# Mutating a nanobody against a Eubacteriales protein

An arginine projecting from a target helix met two residues of the starting nanobody's CDR3 loop, pairing with a glutamate and lying against a proline. The target was a Eubacteriales protein annotated as an immunoglobulin, possibly just one domain of it.

Target sequence: MELTAYERETIINYNEAEQTASVYTHNRALRRTLDKLAQERPEDCRIDRVSHEGAAADYIVPKSWVKIRPPRIASEAQKAASRAAAAKAKLARTNTRHGDD

Starting nanobody: QVQLVESGGGLVQAGGSLRLSCTASGRTFSIEYMAWFRQAPGKEREFLATVSWSTGITYYMDSVKGRFTISRDKGKNTVYLQMDSLKPEDTAVYYCTAEPDSDPYKYYWGQGTQVTVSS

Co-folded model of the target and the binder:
């Protein structure tokens, strides 16, 4: 059965008594990340349940992995460093067109 | 369009084994997941197992965990279901499915292969 984008939820659920969180998701990019983590770090991340005939999965992860990361306010030094790195990368890209004849 | 063709079904005695195969053919695209389902007469379709195409991570429903093994061969665009310790309750038409990367949340279905387990 085809689900709408509205029905393709991601829900993170944890409580204050347990050390793990449940991540229920239809999101394919998130599932790719969690599948890889389940493969690489099975002691920390596991697939707990698949539902909706394979469309959604619940993963169990440590609560400490659940973060909300607002964008950081860059300092003037950080902004300057980023501008210098971008200029260096642009210069390197320009120079790669030259071949030895 | 993708075509999925199942094979390997048949009649087997209880306690026996069968290996099902499902090959994706036709216009090629990347696969996110492949899965196996079954449906017995008069019953709802039952999801059995799935495999992530890129990572190989698998999941099994409790009804088949420990008895069935899903695997894939990326080079042949083929998913397999090894069915061991078969029971008469496993009698059903078995279907494979594929969810493409380029059209996520949309599933392609094979036509099915009959598995009959005699007591």
């Amino acid at each position: 059965m085809e689900l709408t984008a509205y029905e393709r939820e991601t829900i993170i659920n944890y409580n204050e008594a347990e050390q793990t969180a449940s991540v229920y998701t239809h999101n394919r990019a998130l599932r790719r990340t969690l599948d890889k983590l389940a493969q690489e770090r099975p002691e920390d991340c596991r697939i707990d349940r698949v539902s909706h005939e394979g469309a959604a999965a619940d993963y169990i992860v440590p609560k400490s992995w659940v973060k909300i990361r607002p964008p950081r306010i860059a300092s003037e030094a950080q902004k300057a460093a980023s501008r210098a790195a971008a200029a260096k990368a642009k210069l390197a890209r320009t120079n790669t067109r030259h071949g030895d004849d | 369009q993708v075509q999925l063709v199942e094979s390997g079904g048949g009649l087997v005695q209880a306690g026996g084994s069968l290996r099902l195969s499902c090959t994706a053919s036709g216009r090629t695209f990347s696969i996110e997941y492949m899965a196996w389902f079954r449906q017995a007469p008069g019953k709802e379709r039952e999801f059995l197992a799935t495999v992530s195409w890129s990572t190989g991570i698998t999941y099994y429903m409790d009804s088949v965990k420990g008895r069935f093994t899903i695997s894939r061969d990326k080079g042949k665009n083929t998913v397999y279901l090894q069915m061991d310790s078969l029971k008469p309750e496993d009698t059903a038409v078995y279907y494979c499915t594929a969810e493409p990367d380029s059209d996520p949340y949309k599933y392609y279905w094979g036509q099915g292969t009959q598995v009959t387990v005699s007591s």

With each chain numbered sequentially, that arginine was target Arg28. All structures and changes in binding were computed, and none was checked by measurement. Each candidate carried nanobody mutations made on the reference, the best design up to that point.

## 1. P104D

Pro104 in CDR3 rested against target Arg28. The binder bearing P104D was predicted to underperform the reference. Asp104 made no lasting contact, so its complementary charge apparently could not replace the fit of the proline ring.

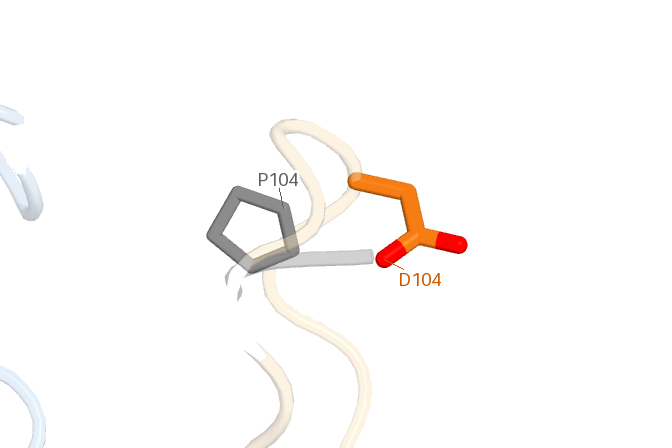
P104D, with the old binder laid onto the new pose, the old side chain gray and the new orange; target residues, blue elsewhere, are too distant to be drawn. In every panel, a dashed line is a polar contact in that particular model; the text follows the consensus of the predictions, so the two can differ.

## 2. D101I and Y105R

In CDR3, Asp101 grazed target Arg32, while Tyr105 lay against target Arg8 and His26 and hydrogen-bonded to the latter's backbone. The modelled complex bound less tightly than the reference. Ile101 remained marginal. Arg105 formed a salt bridge with target Glu2 but lost His26 and brought positive charge near Arg8, a plausible cost that this pair did not isolate.

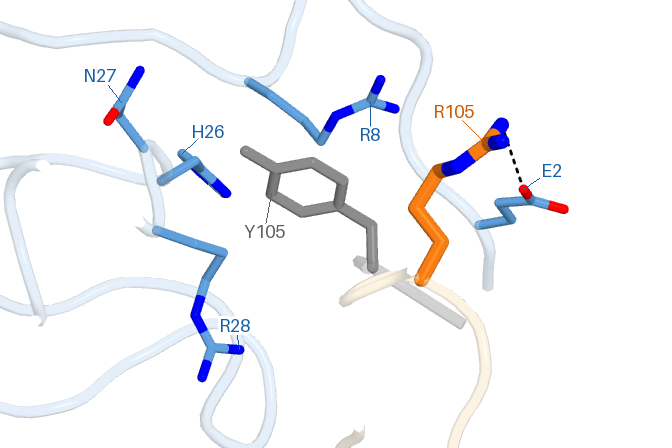
Y105R with target Glu2, Arg8, His26, Asn27 and Arg28.

## 3. E99R

Glu99 in CDR3 formed a salt bridge with target Arg28. Judged against the reference, E99R greatly diminished predicted binding. No reliable pose emerged, probably because attraction to Arg28 had become repulsion.

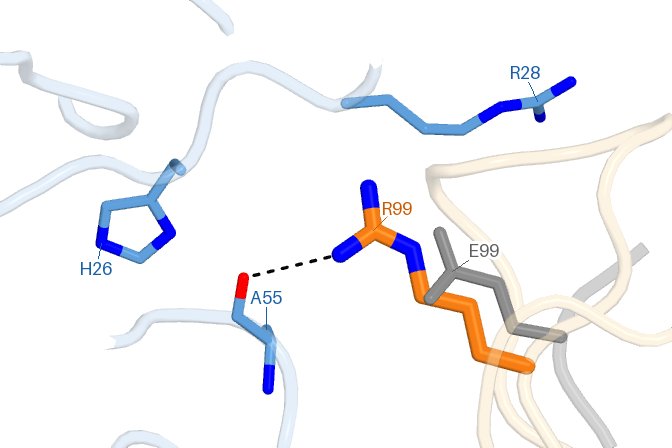
E99R with target His26, Arg28 and Ala55.

## 4. Y33I and Y105W

Tyr33 in CDR1 hydrogen-bonded to target Arg31 and Asp35, and Tyr105 met target Arg8 and His26. Predicted binding after both mutations was far worse than that of the reference. The candidate could not be placed with confidence. Isoleucine cannot supply tyrosine's hydrogen bonds, but the bulkier tryptophan may also have mattered.

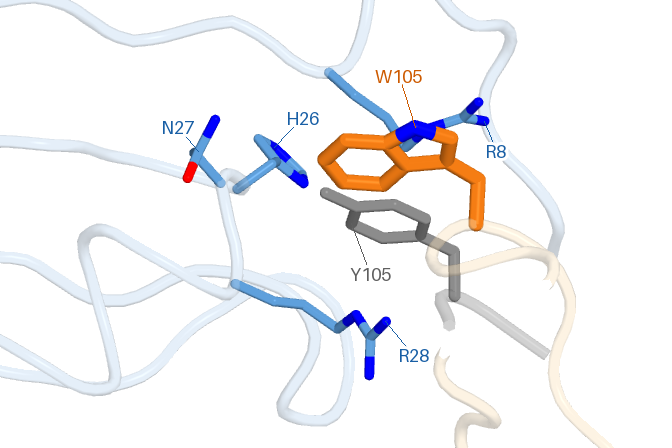
Y105W with target Arg8, His26, Asn27 and Arg28.

## 5. Y107I

Tyr107 in CDR3 only brushed target Arg28, Gly54 and Ala55. The binder bearing Y107I underperformed the reference in the prediction. Ile107 held no steady contact, suggesting that a shorter, nonpolar side chain could not engage this patch.

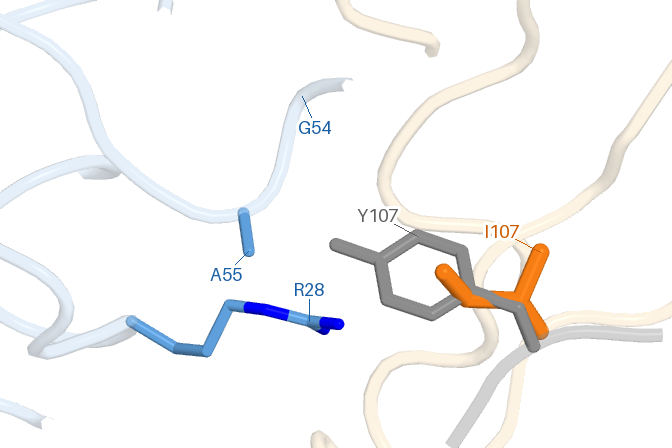
Y107I with target Arg28, Gly54 and Ala55.

## 6. Y33G and Y105H

Tyr33 engaged Arg31 and Asp35 on the target helix, and Tyr105 touched target Arg8 and His26. The variant complex was computed to bind far less tightly than the reference. Its pose was uncertain. Removing the whole Tyr33 side chain was a likely cause, though inseparable here from Y105H.

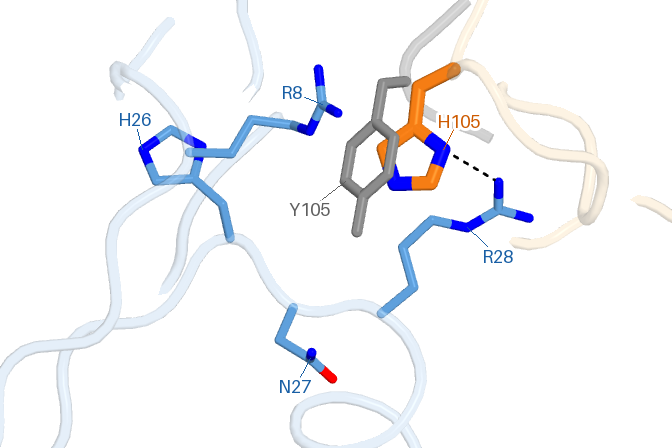
Y105H with target Arg8, His26, Asn27 and Arg28.

## 7. D101E

Asp101 made only glancing contact with target Arg32. Judged against the reference, D101E improved predicted binding and was carried forward. Glu101 had no stable target contact in this model, so its contacts did not explain the gain. A longer acid might reach the target's arginines more easily.

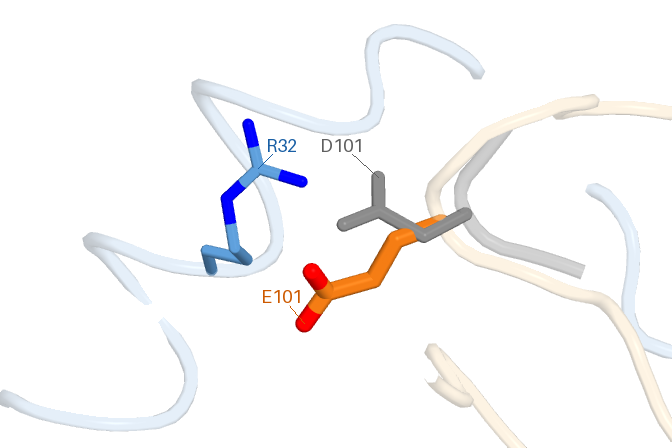
D101E with target Arg32.

## 8. Y33R and Y105H

Tyr33 hydrogen-bonded to target Arg31 and Asp35, and Tyr105 now lay against target Arg8, His26 and Arg28. Computed binding after these mutations was worse than that of the reference. Arg33 sat near the like charges of target Arg28 and Arg31, while His105 only skimmed target Glu2, Leu3 and Arg8. Repulsion and the lost tyrosine hydrogen bonds could both have contributed.

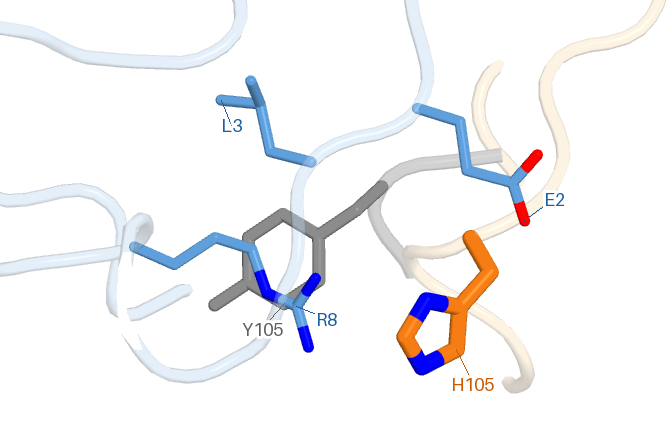
Y105H with target Glu2, Leu3 and Arg8, the old binder laid onto the new pose.

## 9. I57Y and Y107W

Ile57 in CDR2 sat against target Asp35, Ala38 and Gln39, and Tyr107 now hydrogen-bonded to target Arg28. The binder bearing both mutations was predicted to underperform the reference. Tyr57 met target Ala38 and Ile47, while Trp107 made only faint contacts. Either reduced helix contact or the missing hydrogen bond could have been responsible.

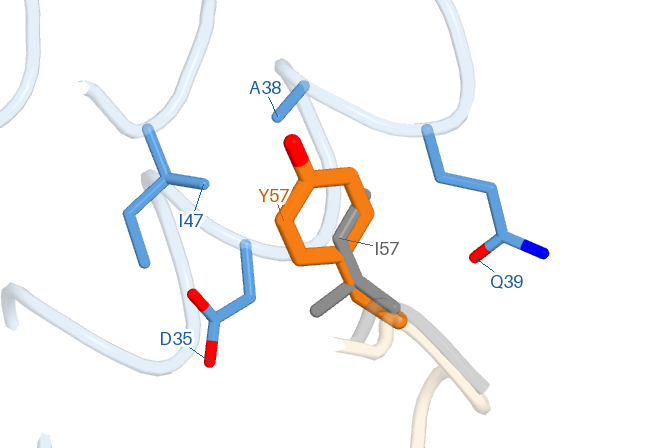
I57Y with target Asp35, Ala38, Gln39 and Ile47.

## 10. T55S and Y105F

Thr55 in CDR2 touched target Asp35 and Lys36 and made a backbone hydrogen bond to Gln39. Tyr105 bonded to the backbone of target His26. The modelled complex bound less tightly than the reference. Ser55 scarcely reached the helix, and Phe105 lay against target Glu2, Leu3 and Arg8. The lost methyl, the lost hydroxyl or both may have loosened the fit.

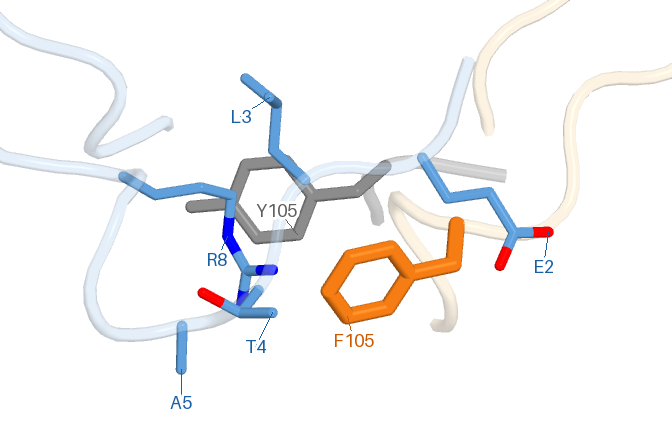
Y105F with target Glu2, Leu3, Thr4, Ala5 and Arg8, the old binder laid onto the new pose.

## 11. Y107R

Tyr107 shared a hydrogen bond with target Arg28. Judged against the reference, Y107R conferred better predicted binding and was kept. Arg107 formed a salt bridge with target Glu53 and hydrogen-bonded to its backbone, while the backbone of binder Pro100 picked up Arg28. A long cation seemed to suit this acidic loop, even though binder Tyr105 lost its bond to target His26.

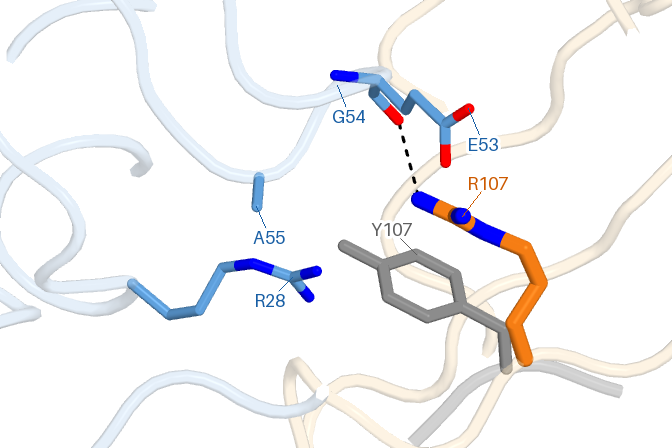
Y107R with target Arg28, Glu53, Gly54 and Ala55.

## 12. Y33A and T55I

Tyr33 contacted target Arg28, Arg31 and Asp35, and Thr55 met target Asp35, Lys36 and Gln39. Predicted binding after both mutations was worse than that of the reference. Ala33 merely grazed Arg28, and Ile55 kept its neighbors but lost the backbone bond to Gln39. Missing hydrogen bonds at either position could explain the decline.

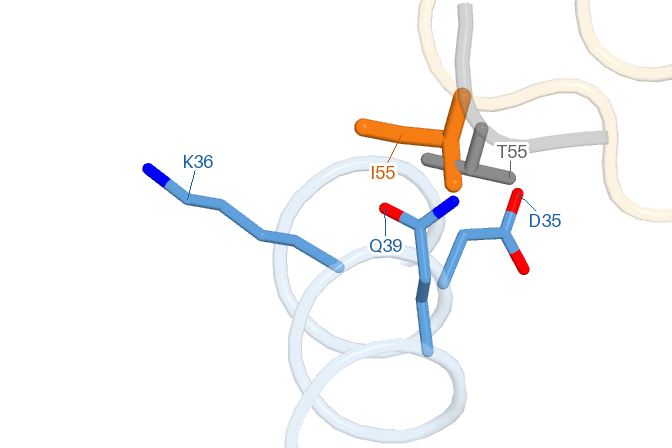
T55I with target Asp35, Lys36 and Gln39.

## 13. E32D and E99D

Binder Glu32 in CDR1 formed salt bridges with target Arg28 and Arg32, and binder Glu99 also paired with Arg28. The binder bearing both mutations was predicted to outperform the reference and replaced it. Asp32 kept both bridges and lay against both arginines, while Asp99 held Arg28 through a backbone hydrogen bond. Binder Thr50 gained contact with target Val50, although Arg107 lost its salt bridge. Shorter acids may have allowed a closer fit, but neither was tested alone.

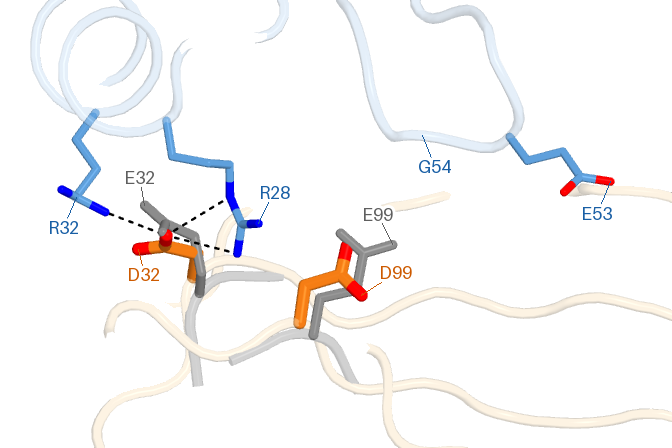
E32D and E99D with target Arg28, Arg32, Glu53 and Gly54.

## 14. I57L

Ile57 covered target Asp35, Ala38 and Gln39. The I57L complex was computed to bind about as tightly as the reference, which was retained. Leu57 kept only Asp35, suggesting some tolerance in aliphatic shape here.

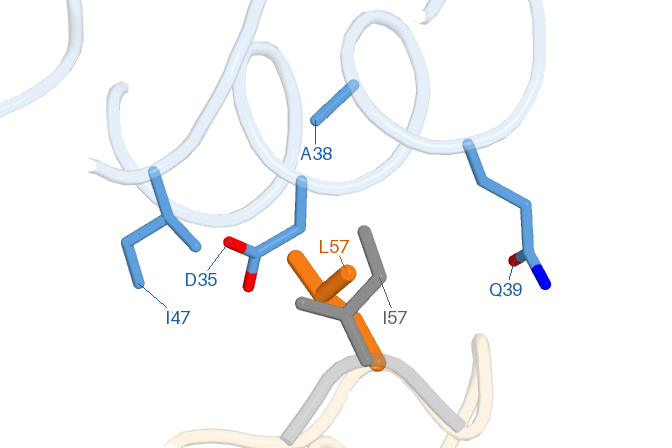
I57L with target Asp35, Ala38, Gln39 and Ile47.

## 15. R107M

Arg107 still hydrogen-bonded to the backbone of target Glu53. Judged against the reference, R107M diminished predicted binding. Met107 hardly met Glu53, implying that length without a hydrogen-bond donor was insufficient.

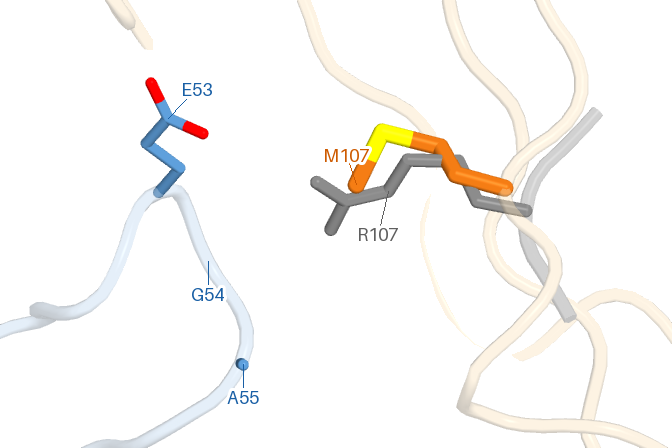
R107M with target Glu53, Gly54 and Ala55.

## 16. S52A

Ser52 in CDR2 lightly touched target Asp35. Predicted binding after S52A was on par with that of the reference, and serine stayed. Ala52 made the same faint contact, so the hydroxyl probably contributed little.

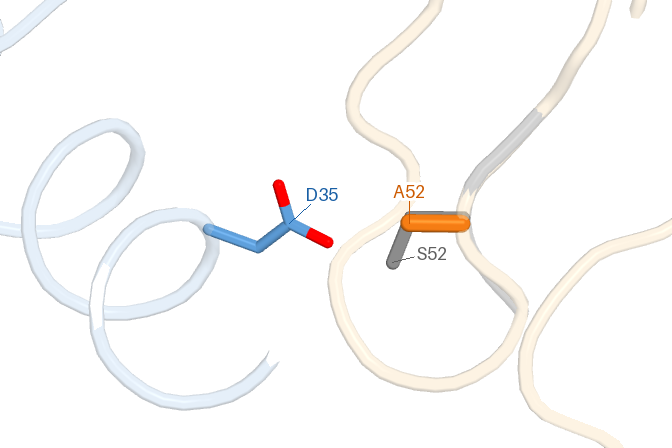
S52A with target Asp35.

## 17. Y33S

Tyr33 lay against target Arg28, Arg31 and Asp35, hydrogen-bonding to the last two. The binder bearing Y33S was predicted to underperform the reference by a wide margin. Ser33 made no lasting contact, and binder Asp32 lost its salt bridge to Arg28. This lone mutation suggested that a hydroxyl was of little use without the ring's reach and surface.

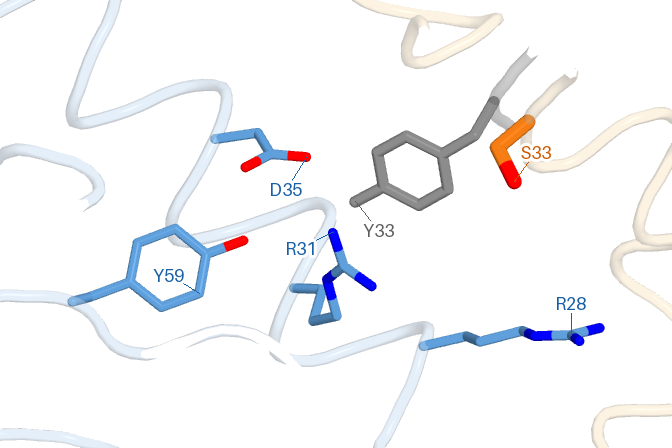
Y33S with target Arg28, Arg31, Asp35 and Tyr59.

## The final design and the target's preferences

The best design was candidate 13, carrying E32D, E99D, D101E and Y107R. It was predicted to bind far better than the starting nanobody, with a confidently modelled interface.

Final sequence: QVQLVESGGGLVQAGGSLRLSCTASGRTFSIDYMAWFRQAPGKEREFLATVSWSTGITYYMDSVKGRFTISRDKGKNTVYLQMDSLKPEDTAVYYCTADPESDPYKRYWGQGTQVTVSS

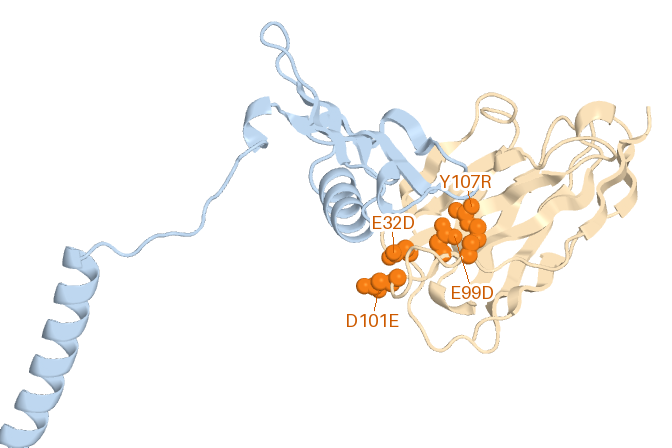
The final complex, with the target pale blue, the binder pale orange and the side chains that differ from the start as orange spheres.

The predictions favored acids facing the target's arginine-rich helix: binder Asp32 bridging target Arg28 and Arg32, Glu101 pairing with Arg32 in the final model, and Asp99 joining Pro100 and Pro104 in backbone hydrogen bonds to Arg28. They also favored binder Tyr33 against target Arg31 and Asp35, and a long hydrogen-bond donor, Arg107, at target Glu53.

Binder Thr55 and an aliphatic residue at 57 covered the helix, and Tyr105 held target Arg8, though positions 55 and 105 were never mutated alone. Binder Phe37, Arg45, Phe47, Thr50 and Tyr59 met the target's strand and loop from Arg49 to Gly54 but went untested.

In the binder, the predictions argued against replacing Tyr33 or Pro104, putting a nonpolar side chain at 107, or bringing positive charge beside the target's arginines, especially at 99.